The target was acyl carrier protein from Gammaproteobacteria.

Target sequence: MVNLDVIKKALEESGAAVDTEGLVLDKTFEEAGFDSLDMFNLFVELEQLTGHQVPDELIDELTSPAALIAYFSKLND

Starting nanobody, numbered sequentially like the target: QVQLVESGGGLVQAGGSLRLSCAASGATDDFIVMTWFRQAPGKEREFVAAVISSNGHTTYLPSVKGRFTISRDNAKNTVYLQMSSLKPEDTAVYYCGGLLPDPDDPNNVEDYWGQGTQVTVSS

All structures and binding outcomes here were computed, and none was measured.

The first variant, N55K in the binder's CDR2, ranked worse than the starting design and was dropped. N55 had only brushed target D26, whereas the lysine formed a salt bridge with target E31. Binder F37 lost contact with target L75, so the new charge pair may have come at the expense of packing elsewhere.

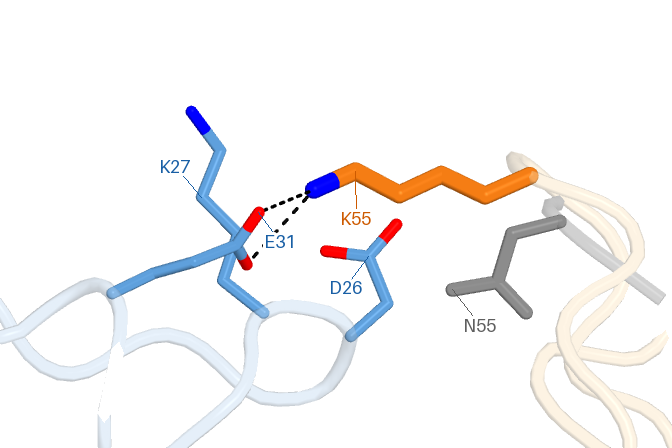
N55K near target D26, K27 and E31, with the old side chain gray, the new one orange and target residues blue. These views use one predicted model apiece and draw its polar contacts as dashes; the text goes by what most predictions agree on, which may be fewer bonds.

With D111S in CDR3, predicted affinity increased, making this the best design so far. The serine gave up the aspartate's salt bridge to target K74, and binder V109 left target L25. However, binder R45 and W113 gained packing against target D77 and S73, and N55 hydrogen-bonded to the target's D26 backbone. The smaller, neutral residue perhaps let the framework settle against the target's C-terminal end.

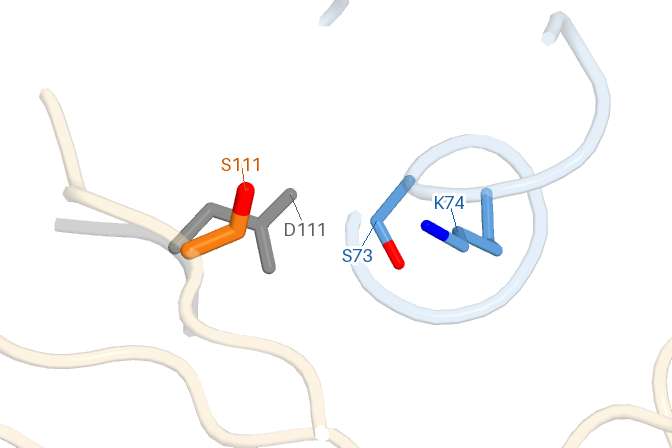
D111S beside target S73 and K74.

H57R in CDR2 left the ranking essentially unchanged and was not kept. Histidine had grazed target E61 and T63, and arginine grazed T28 and T63, so neither engaged firmly. Binder V33 lost its contact with target A70 at no evident cost.

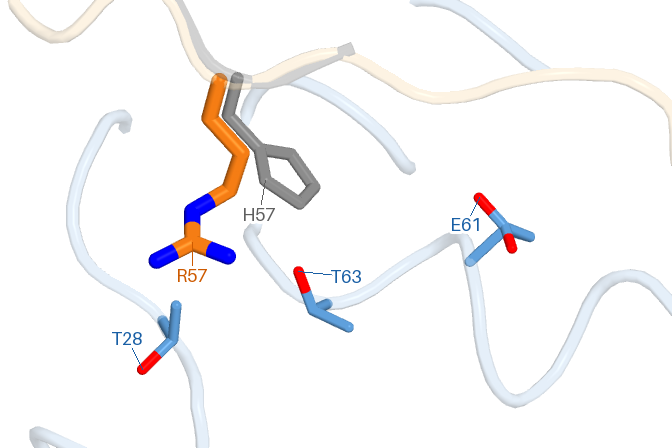
H57R with target T28, E61 and T63.

Together, A50D in CDR2 and L99V in CDR3 were predicted to destabilize the complex greatly, and both were discarded. The aspartate pressed against target A70, which the alanine had hardly reached, while valine kept only I69 of the leucine's target partners, I69 and A70. Burying a charge and shortening a hydrophobic side chain could both have hurt on this nonpolar helix face.

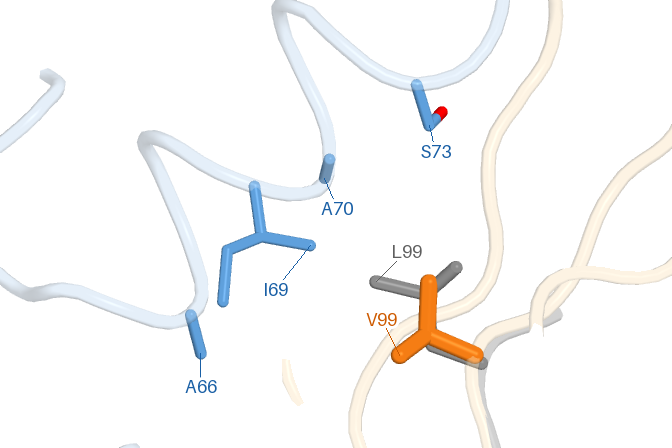
L99V against target A66, I69, A70 and S73.

The modelled interaction got weaker with N55M in CDR2 plus N107V in CDR3, and the pair was set aside. Methionine lost the hydrogen bond to the target's D26 backbone. N107 had nestled against target L4 and D5 and hydrogen-bonded to both, but valine only skimmed them. Losing these polar links was a plausible cause, though the edits' shares could not be separated.

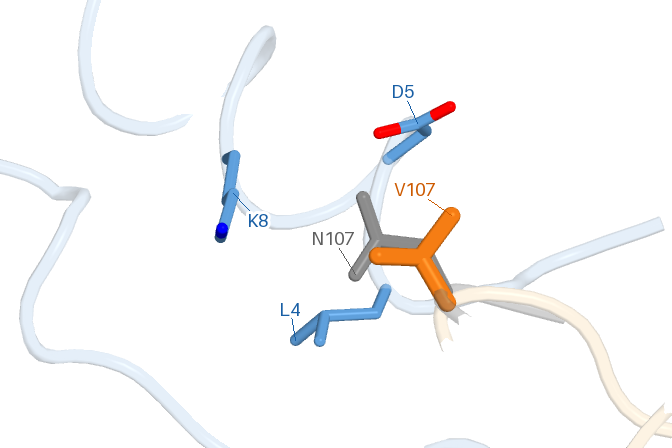
N107V near target L4, D5 and K8.

A variant with L99I and N108Q, both in CDR3, ranked better and became the best design so far. Isoleucine still lay against target I69 and A70, and glutamine kept the hydrogen bond to target N3. The gains were elsewhere: binder F47 reached target A70, and N107 added hydrogen bonds to target K8 and the D5 backbone. These conservative changes may have seated the loop better.

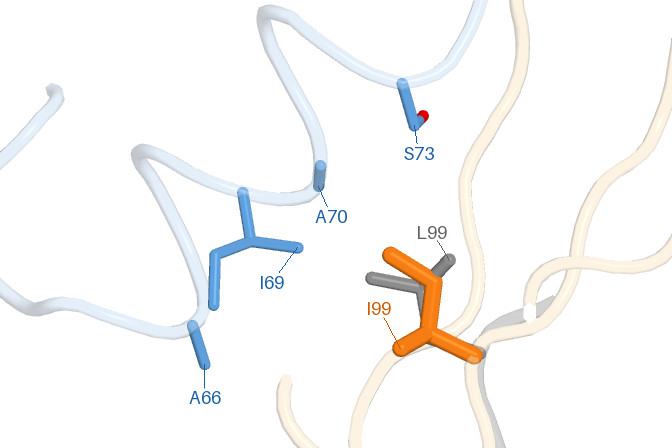
L99I against target A66, I69, A70 and S73.

Predicted affinity decreased with I99V in CDR3, so isoleucine stayed. Valine, smaller by one carbon, still touched target I69 but no longer A70. This suggested that the position needed enough hydrophobic bulk to fill the space against the helix.

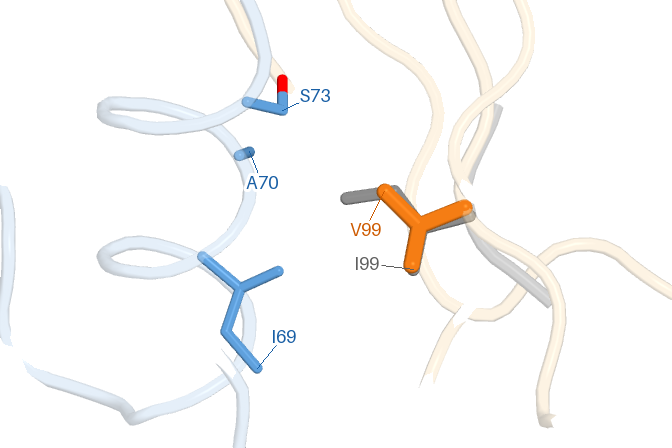
I99V with target I69, A70 and S73.

P106T with V109G, both in CDR3, made the design much less likely to bind, by the model, and neither was retained. Proline had lightly touched target L4 and L25, and threonine brushed only L25. Glycine gave up the valine's packing against L25, and binder N107 lost its backbone hydrogen bonds to target L4 and D5. Removing a proline and adding a glycine probably loosened the loop that held N107 in place.

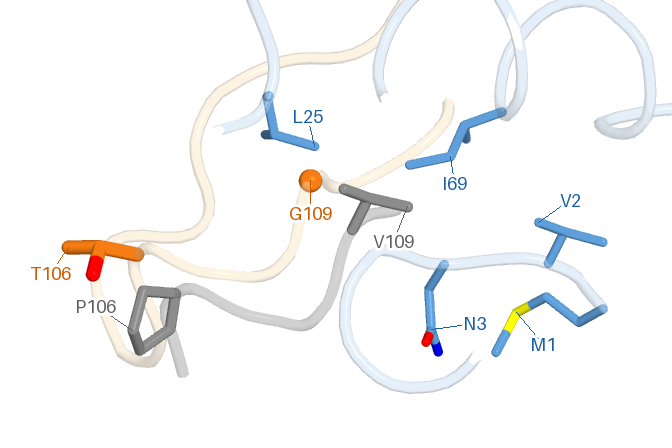
V109G and P106T near target M1, V2, N3, L25 and I69.

The CDR3 pair L100I and Q108N ranked about level with the best design so far and was not adopted. Neither side chain at 100 made a lasting target contact, and either amide at 108 hydrogen-bonded to target N3. This tolerance hinted that L99I had mattered more than N108Q earlier, although neither had been tested alone.

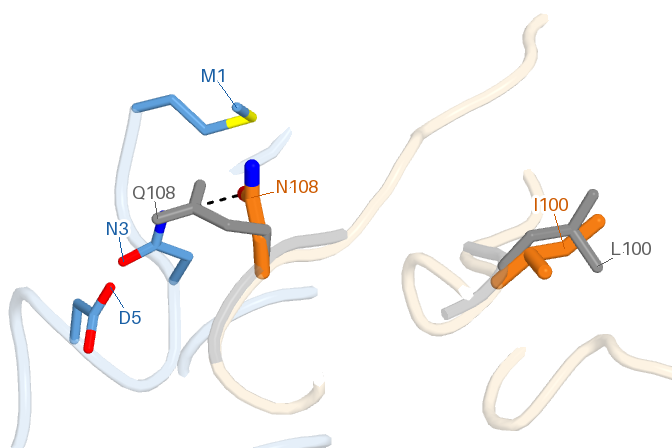
Q108N and L100I with target M1, N3 and D5.

N107S in CDR3 weakened the modelled interaction and was rejected. Serine kept the packing and backbone hydrogen bond with target L4, and its side chain bonded to D5. It lacked the asparagine's packing and backbone bond with D5 and its bond to K8, while binder I99 slipped off target A70. Serine seemed too short to engage this helix as fully.

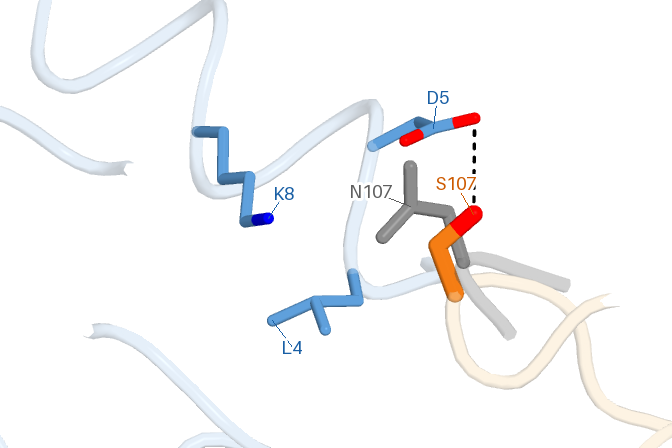
N107S beside target L4, D5 and K8.

Combining I99R and P106A in CDR3 ranked far worse, leaving the best design so far unchanged. The binder shifted on the target, and arginine abandoned the isoleucine's partners, target I69 and A70, ending up loosely near E13 and S14. Alanine lost the proline's light contacts with target L4 and L25. A long, charged side chain probably suited the hydrophobic patch poorly, though losing the proline may also have contributed.

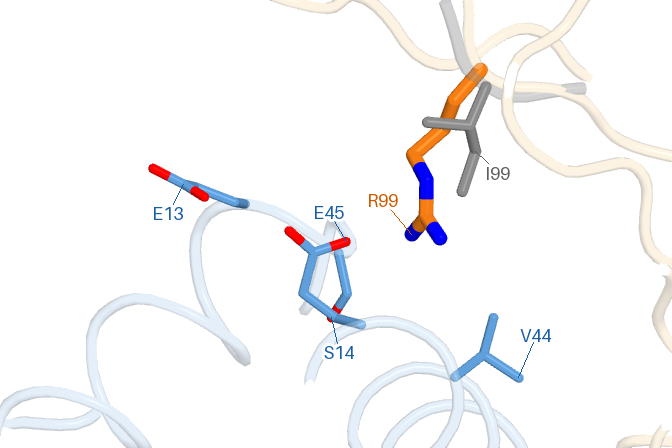
I99R with target E13, S14, V44 and E45, the old binder laid onto the new pose.

N55S in CDR2 made no appreciable difference to predicted affinity and was not carried forward. Asparagine was only grazing target D26 in this background, and serine had no stable partner. The position appeared to contribute little and to accept a small polar residue more readily than the long lysine tried before.

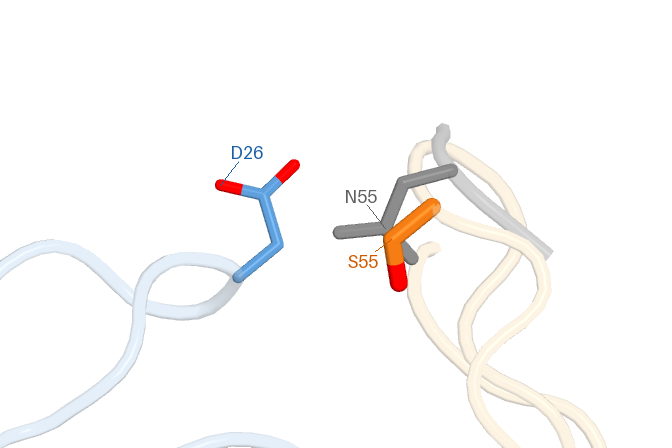
N55S near target D26.

The complex was predicted to be less stable with N107K in CDR3, so asparagine remained. Lysine might have paired with target D5, but it only skimmed N3 and D5, and the asparagine's hydrogen bonds to target L4, D5 and K8 disappeared. The site seemed to need a compact amide more than a complementary charge.

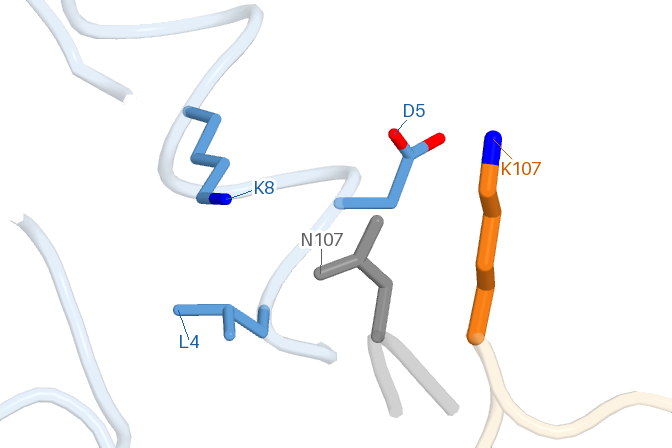
N107K beside target L4, D5 and K8.

Restoring the CDR3 aspartate with S111D lowered predicted affinity, and serine was kept. Serine had merely brushed target M1, while aspartate rebuilt the salt bridge to target K74. Binder R45 and F47 lost their packing against target K74 and A70, respectively. Again, this salt bridge appeared to compete with more useful framework contacts.

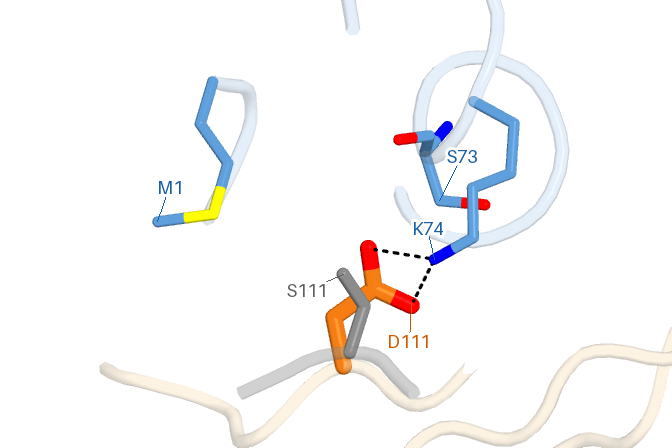
S111D with target M1, S73 and K74.

H57R with T59S, both in CDR2, strengthened the modelled interaction and gave a new best design so far. Arginine lightly touched target T28 and T63, where histidine had no steady partner, and serine preserved the threonine's packing and backbone hydrogen bond with target E61. Binder T35 gained target A70 as F47 and I99 left it, F47 reached target L58, and N107 lost target K8. H57R alone had been neutral in an earlier background, so T59S or the combination may have allowed a better fit.

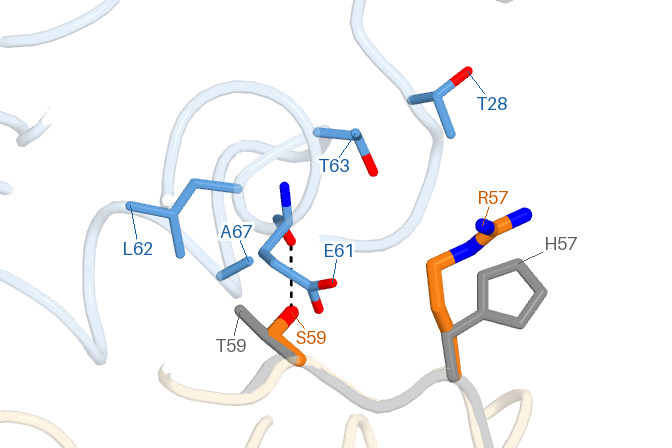
T59S and H57R near target T28, E61, L62, T63 and A67.

R57W with S59T in CDR2 ranked worse and was dropped. Tryptophan traded the arginine's light contacts for packing and a backbone hydrogen bond with target E61. Threonine kept its own bond there but leaned against target L62 instead. Binder T35, F37 and F47 lost target A70, Y71 and L58, respectively, although F47 regained A70. The added bulk may have displaced the neighbouring binding surface.

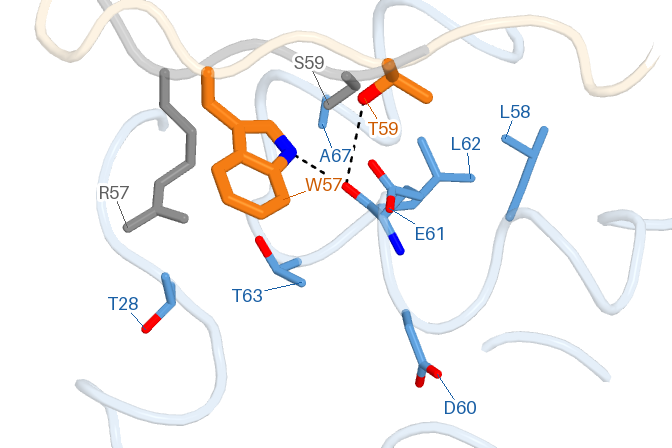
S59T and R57W with target T28, L58, D60, E61, L62, T63 and A67.

The best design overall carried H57R, T59S, L99I, N108Q and D111S. It ranked far better than the start, and its interface was predicted with confidence.

Final sequence: QVQLVESGGGLVQAGGSLRLSCAASGATDDFIVMTWFRQAPGKEREFVAAVISSNGRTSYLPSVKGRFTISRDNAKNTVYLQMSSLKPEDTAVYYCGGILPDPDDPNQVESYWGQGTQVTVSS

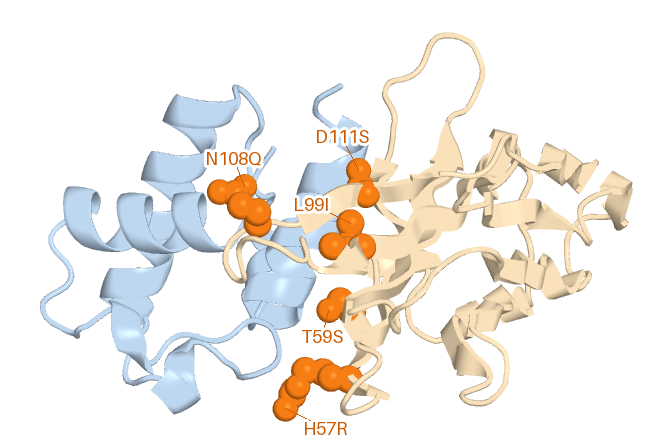
The final complex, with the target pale blue, the binder pale orange and side chains differing from the start as orange spheres.

For this target, the predictions favored hydrophobic cover over its L58, A66, I69, A70, Y71 and L75. Binder V33, T35, F37, F47, I52 and I99 supplied it, and of these only position 99 was varied, with isoleucine in the best designs. Binder R45 and W113, also unvaried, held the target's C-terminal end around K74.

At the target's N-terminal end, the predictions favored asparagine at binder 107 for hydrogen bonds to L4 and D5, with either amide at 108 for N3. P106 and V109 probably supported that loop. Around target E61, binder S59, paired with R57, fared best alongside the unchanged K65 salt bridge. Small polar residues suited binder 55 and 111.

The predictions argued against charge at binder 50 or 99, valine at 99, a more flexible CDR3 and extra bulk at 57 and 59, though several of these were tested only in pairs. They also disfavored K55 and D111, whose salt bridges to the target came with lost packing elsewhere.